# Fitting a nanobody to a DUF1330 protein

The surface this nanobody covers on its target, a DUF1330 domain-containing protein from Actinomycetes, spans helices and a neighboring strand. It offers a hydrophobic patch, a cluster of charged side chains and exposed backbone. Every structure and outcome here is computed rather than measured, with each effect drawn from a comparison of predicted interfaces.

Target: MAITLCVLLWAAEGEGETLGAYESDVLTLVPAHGGRVLQRVTNVAHTDDAAHGGVQPTEVQIIEMPDEDALAAYIADPARAGRLDVRERAVARTEILRVRPVD

Starting nanobody: QVQLVESGGGMVQPGGSLRLSCAASGFFFMLFGMSWVRRAPGKGPEWVSYISEGGRTIDYADSVKGRFTISRDNAKNTLYLQMNSLKPEDTALYYCARNKDKYSPREFDIWGQGTQVTVSS

Each variant edits the baseline, the best nanobody so far. Residues belong to the binder unless marked as the target's.

## 1. F28Y, E53F, R56K

Problem: Phe28 rests on target Leu71 and Ile75, while Glu53 and Arg56 form salt bridges with target Arg87 and Asp85, respectively. How do tyrosine, phenylalanine and lysine compare?

Solution: The variant ranks worse. Tyr28 adds a hydrogen bond to target Arg98, Phe53 trades its salt bridge for packing, and Lys56 keeps its bridge. No single cause stands out.

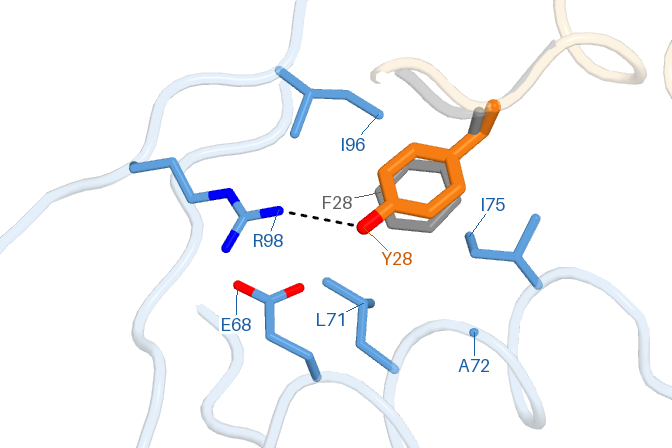
F28Y near target Leu71, Ile75 and Arg98, with the old side chain gray, the new one orange and target residues blue. Dashes in these pictures mark polar contacts in a single prediction; some don't hold up in repeat predictions, and the text doesn't count them.

## 2. M30I, G54A

Problem: Met30 touches target Ile75 and Leu84, and the Gly54 backbone hydrogen-bonds to target Glu88. What do a branched side chain and an added methyl do?

Solution: Predicted affinity increases, and both edits stay. Ile30 touches only target Ile75, but Ala54 keeps the bond and nestles against target Leu84, Asp85 and Glu88. Its methyl may fill space along the helix.

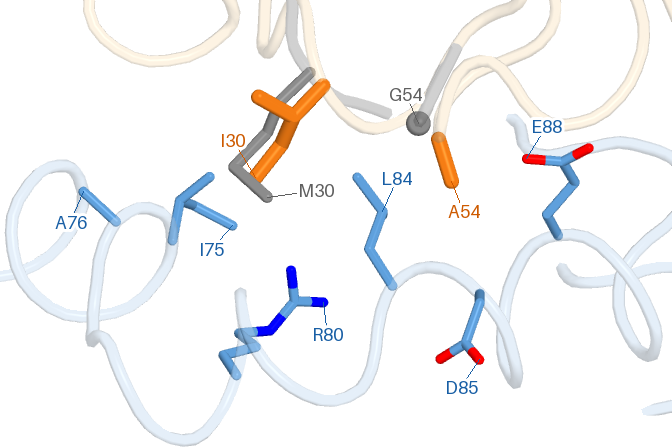
M30I and G54A beside target Ile75, Leu84 and Glu88.

## 3. E53R, R56K

Problem: Glu53 now lies near the similarly charged target Glu88, and Arg56 pairs with target Asp85. What if 53 turns positive and 56 becomes lysine?

Solution: The predicted loss is large, and the model cannot place the binder reliably. Repulsion between Arg53 and target Arg87 is one possible cause.

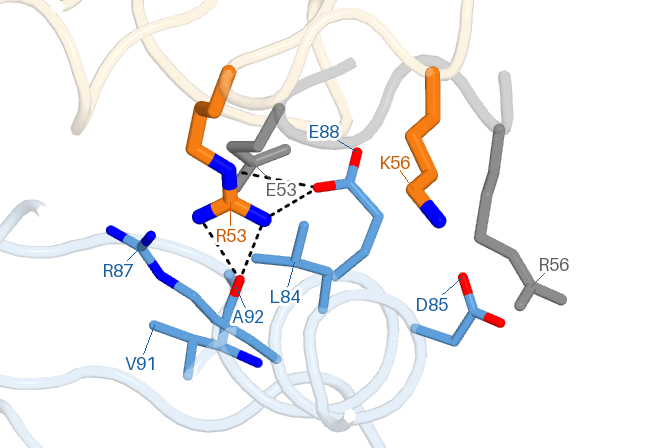
E53R and R56K with target Asp85, Arg87 and Glu88.

## 4. F28D, L31K, R56L, Y103H

Problem: Phe28 covers the hydrophobic patch, Leu31 meets target Arg87, Arg56 pairs with target Asp85, and Tyr103 touches target Ala12 and Ala92. What happens when charge is redistributed?

Solution: This is a far poorer predicted binder, with no dependable placement. Aspartate on a greasy patch and lysine beside arginine are both plausible liabilities.

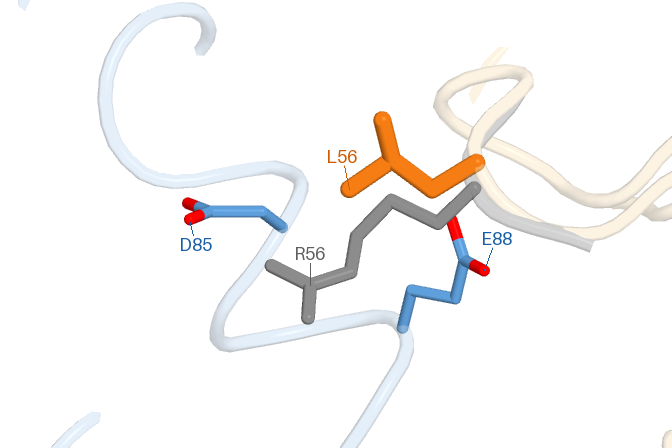
R56L, overlaid on the earlier design's pose, with target Asp85 and Glu88.

## 5. F32Y, S52T, D101N

Problem: Phe32 contacts target Thr94, Ser52 hydrogen-bonds to target Glu88, and Asp101 leans on target Arg93. How do three conservative edits fare?

Solution: They bring a predicted gain and join the baseline. Tyr32 and Thr52 keep their partners, Asn101 grazes target Ala92, and Lys102 gains a hydrogen bond to the backbone of target Val91. The loops may sit more snugly.

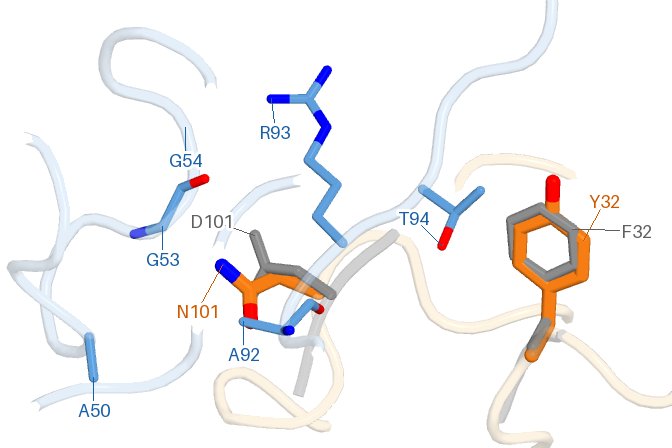
D101N and F32Y near target Ala92, Arg93 and Thr94.

## 6. G33A, K100R

Problem: Gly33 makes no consistent contact, and Lys100 sits near target Arg93, another positive charge. What do alanine and arginine change?

Solution: The variant ranks better and becomes the baseline. Neither position gains a partner, but the backbones of Glu53 and Gly55 now hydrogen-bond to target Glu88, suggesting an indirect effect on loop shape.

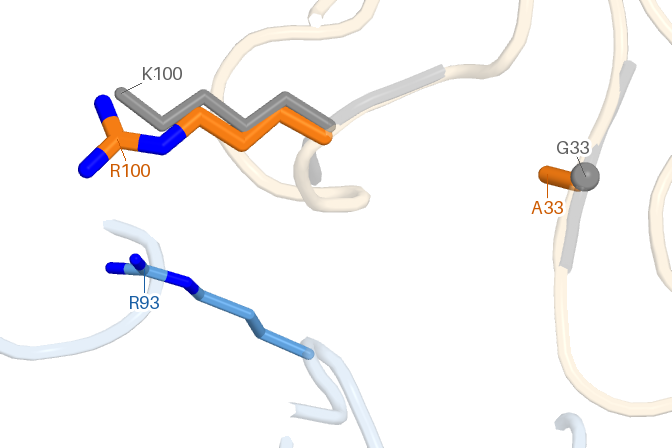
K100R and G33A with target Arg93.

## 7. E53A, G55S

Problem: In this baseline, Glu53 bridges to target Arg87 and, like Gly55, bonds through its backbone to target Glu88. How do alanine and serine do here?

Solution: Predicted affinity decreases sharply. Both new residues merely skim the helix, and Phe28, Leu31 and Lys102 each lose a contact, so the disturbance seems to spread.

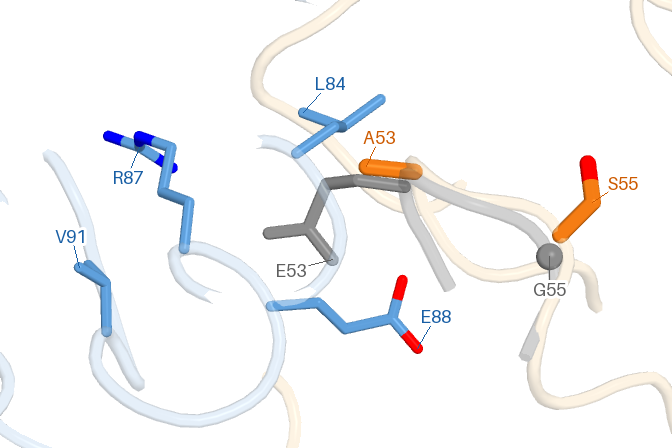
E53A and G55S beside target Leu84, Arg87 and Glu88.

## 8. E53T, A54D

Problem: Glu53 and Ala54 both touch target Leu84 and make backbone bonds to target Glu88. What if the negative charge moves along by one position?

Solution: The result is a poorer predicted binder. Thr53 hydrogen-bonds to target Glu88, but positions 52 and 54 stop doing so. Asp54 probably repels that glutamate.

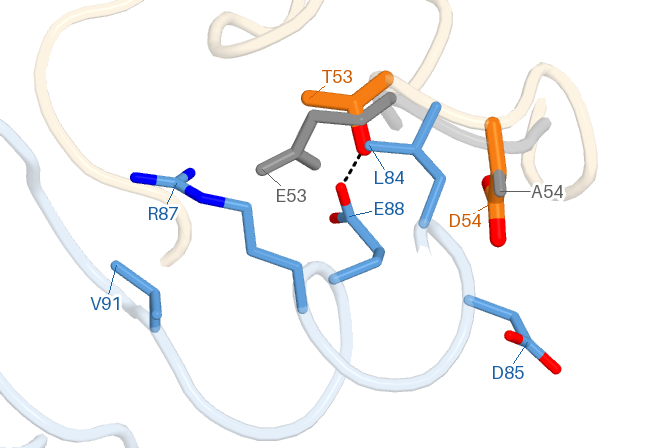
E53T and A54D near target Leu84, Asp85 and Glu88.

## 9. E53P, G55S, T57R

Problem: Glu53 and Gly55 bond to target Glu88, which Thr57 only brushes. What comes of proline, serine and arginine?

Solution: The variant ranks far worse. Pro53 rests against target Glu88, while Ser55 and Arg57 hardly reach it. Both bonds vanish, as does the Leu31 backbone bond to target Arg87, which may contribute.

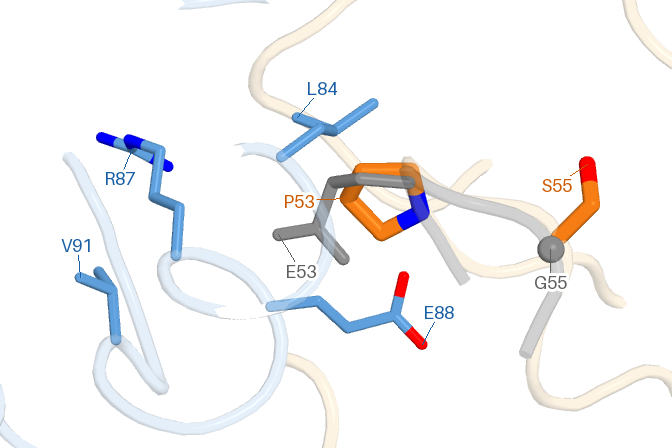
E53P and G55S with target Arg87 and Glu88.

## 10. I30E, N101F

Problem: Ile30 sits on target Leu84, and Asn101 lightly touches target Gly53, Ala92 and Arg93. How do an acid and an aromatic ring perform?

Solution: A large predicted loss follows, even though Phe101 presses against those three residues and target Trp10. Glu30 shifts to target Ile75, where shielding a charge from water is probably costly.

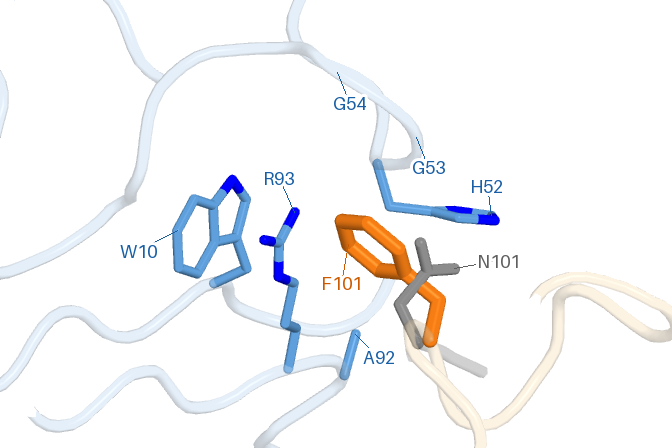
N101F among target Trp10, Gly53, Ala92 and Arg93.

## 11. T52S, F108I

Problem: Thr52 touches and hydrogen-bonds to target Glu88, while Phe108 has no regular target partner. Does trimming them matter?

Solution: Predicted affinity is essentially unchanged, so the baseline stays. Ser52 retains the bond, suggesting that the hydroxyl matters more than threonine's methyl.

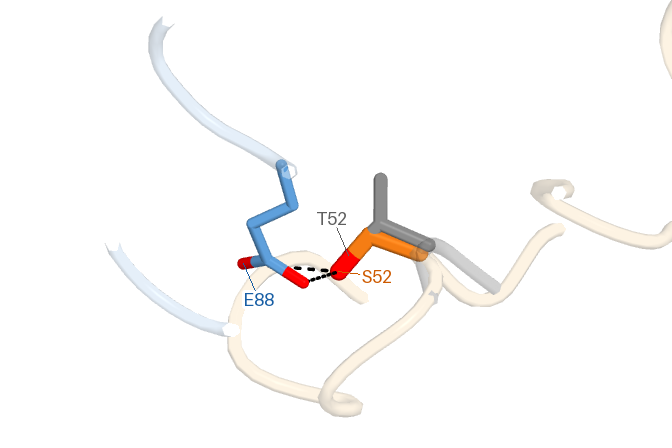
T52S beside target Glu88.

## 12. F28H, N101I, Y103F

Problem: Phe28 covers target Leu71, Ala72 and Ile75, Asn101 skims the strand, and Tyr103 bonds to the backbone of target Ala11 and Glu13. What follows from altering their polarity?

Solution: This combination ranks far worse, and its binding position is uncertain. Histidine may be too polar for the patch, though the other edits could contribute.

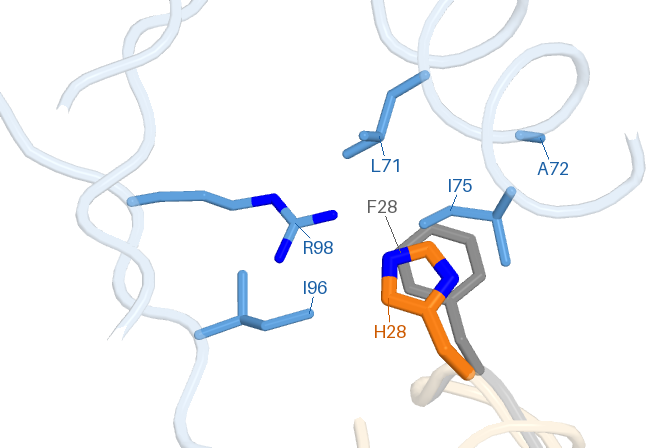
F28H, overlaid on the earlier design's pose, with target Leu71, Ala72 and Ile75.

## 13. E53P, N101T

Problem: Glu53 engages target Leu84, Arg87 and Glu88, and Asn101 grazes target Ala92. How does proline fare alongside threonine?

Solution: Predicted affinity decreases steeply. Pro53 contacts target Glu88 and Thr101 bonds to the backbone of target Ala92. As in variant 9, Leu31 loses its backbone bond to target Arg87, a possible shared cause.

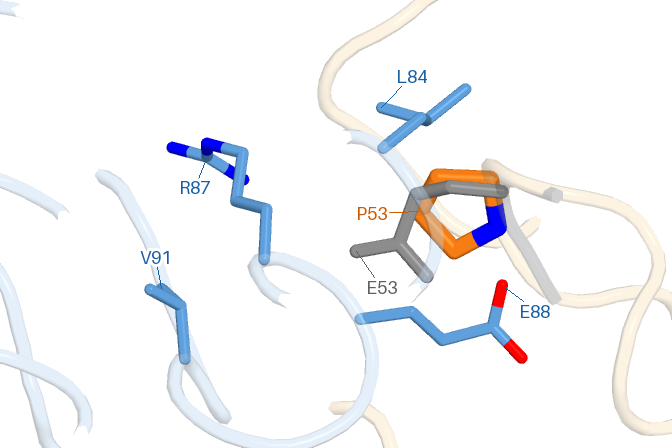
E53P near target Leu84, Arg87 and Glu88.

## 14. L31V, E53R, R56K, K102Q

Problem: Leu31 and Glu53 hold target Arg87, Arg56 touches target Asp85, and Lys102 bonds to the backbone of target Glu88, Val91 and Ala92. What does editing all four do?

Solution: It gives a far poorer predicted binder with no trustworthy pose. Arg53 is again suspect, as is removing lysine's charge from the helix end.

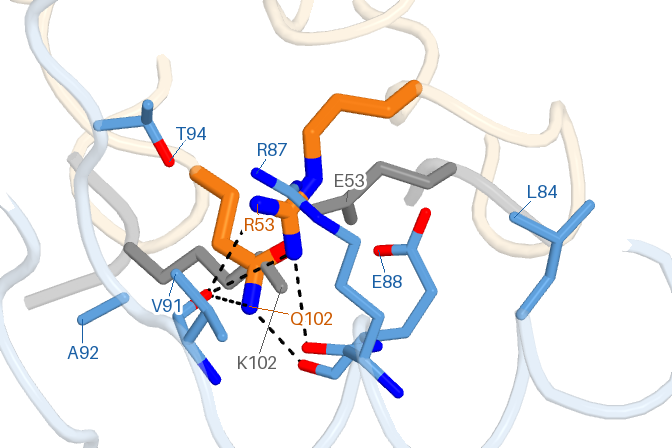
E53R and K102Q with target Arg87, Glu88 and Ala92.

## 15. E53R, N101E, K102Y, Y103S

Problem: Glu53 pairs with target Arg87, while Asn101, Lys102 and Tyr103 gather around target Ala92. What if both regions change together?

Solution: The predicted loss is large, and the complex is too uncertain to read. Arg53 and the replacement of Lys102 both recur, so their effects cannot be separated.

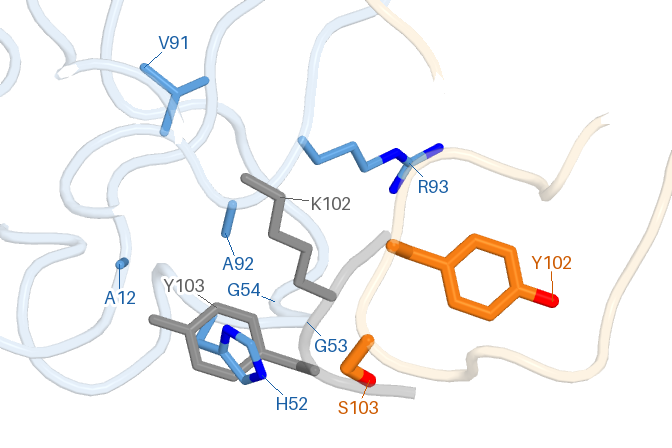
K102Y and Y103S near target Ala12, Val91 and Ala92.

## 16. F29L, E53P, G55S, Y103D

Problem: Phe29 has no lasting target contact, Glu53 and Gly55 bond to target Glu88, and Tyr103 lies against target Ala12, His52 and Ala92. How does this set of edits fare?

Solution: It is a better predicted binder, and all four edits are kept. Pro53 rests on target Glu88, Leu29 stays out of contact, and Ser55 and Asp103 make only glancing ones. Ala54 gains packing on target Glu88, and Asn101 on target Ala92. Unlike in the other proline variants, the Leu31 backbone bond survives, although the contacts do not fully explain the gain.

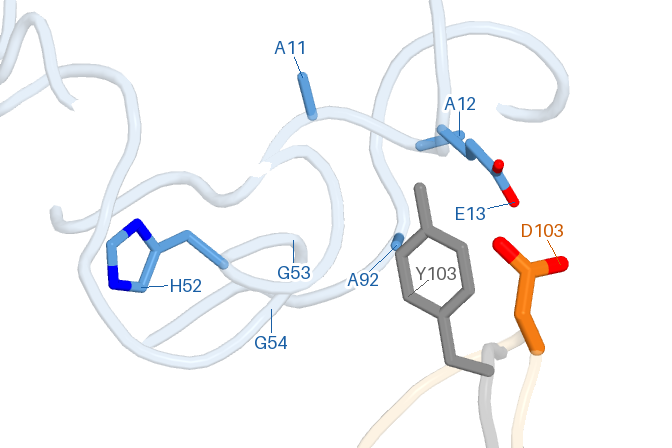
Y103D beside target Ala12, Glu13 and Ala92.

## What this target wants

Variant 16 is the best design overall and ranks far better than the start. It carries F29L, M30I, F32Y, G33A, S52T, E53P, G54A, G55S, K100R, D101N and Y103D.

Final nanobody: QVQLVESGGGMVQPGGSLRLSCAASGFFLILYAMSWVRRAPGKGPEWVSYITPASRTIDYADSVKGRFTISRDNAKNTLYLQMNSLKPEDTALYYCARNRNKDSPREFDIWGQGTQVTVSS

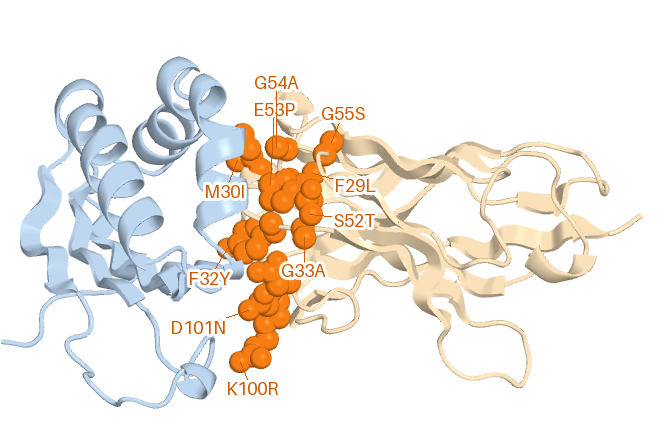
The final complex, with the target pale blue, the binder pale orange and side chains that differ from the start as orange spheres.

The predictions favor hydrophobic side chains at binder positions 28 and 30, facing target Leu71, Ile75 and Leu84, with Leu31 holding its backbone bond to target Arg87. Around target Glu88, they favor a hydroxyl at 52, a small alanine at 54, and Arg56 reaching target Asp85. Along the strand, an aromatic at 32 covers target Thr94, and Lys102 pairs backbone to backbone with target Ala92.

They disfavor acids at 28, 30 or 54, arginine at 53, and replacing Leu31 or Lys102, though each was tried only alongside other edits. Proline at 53 depends on its company, appearing in two large predicted losses as well as in the best design.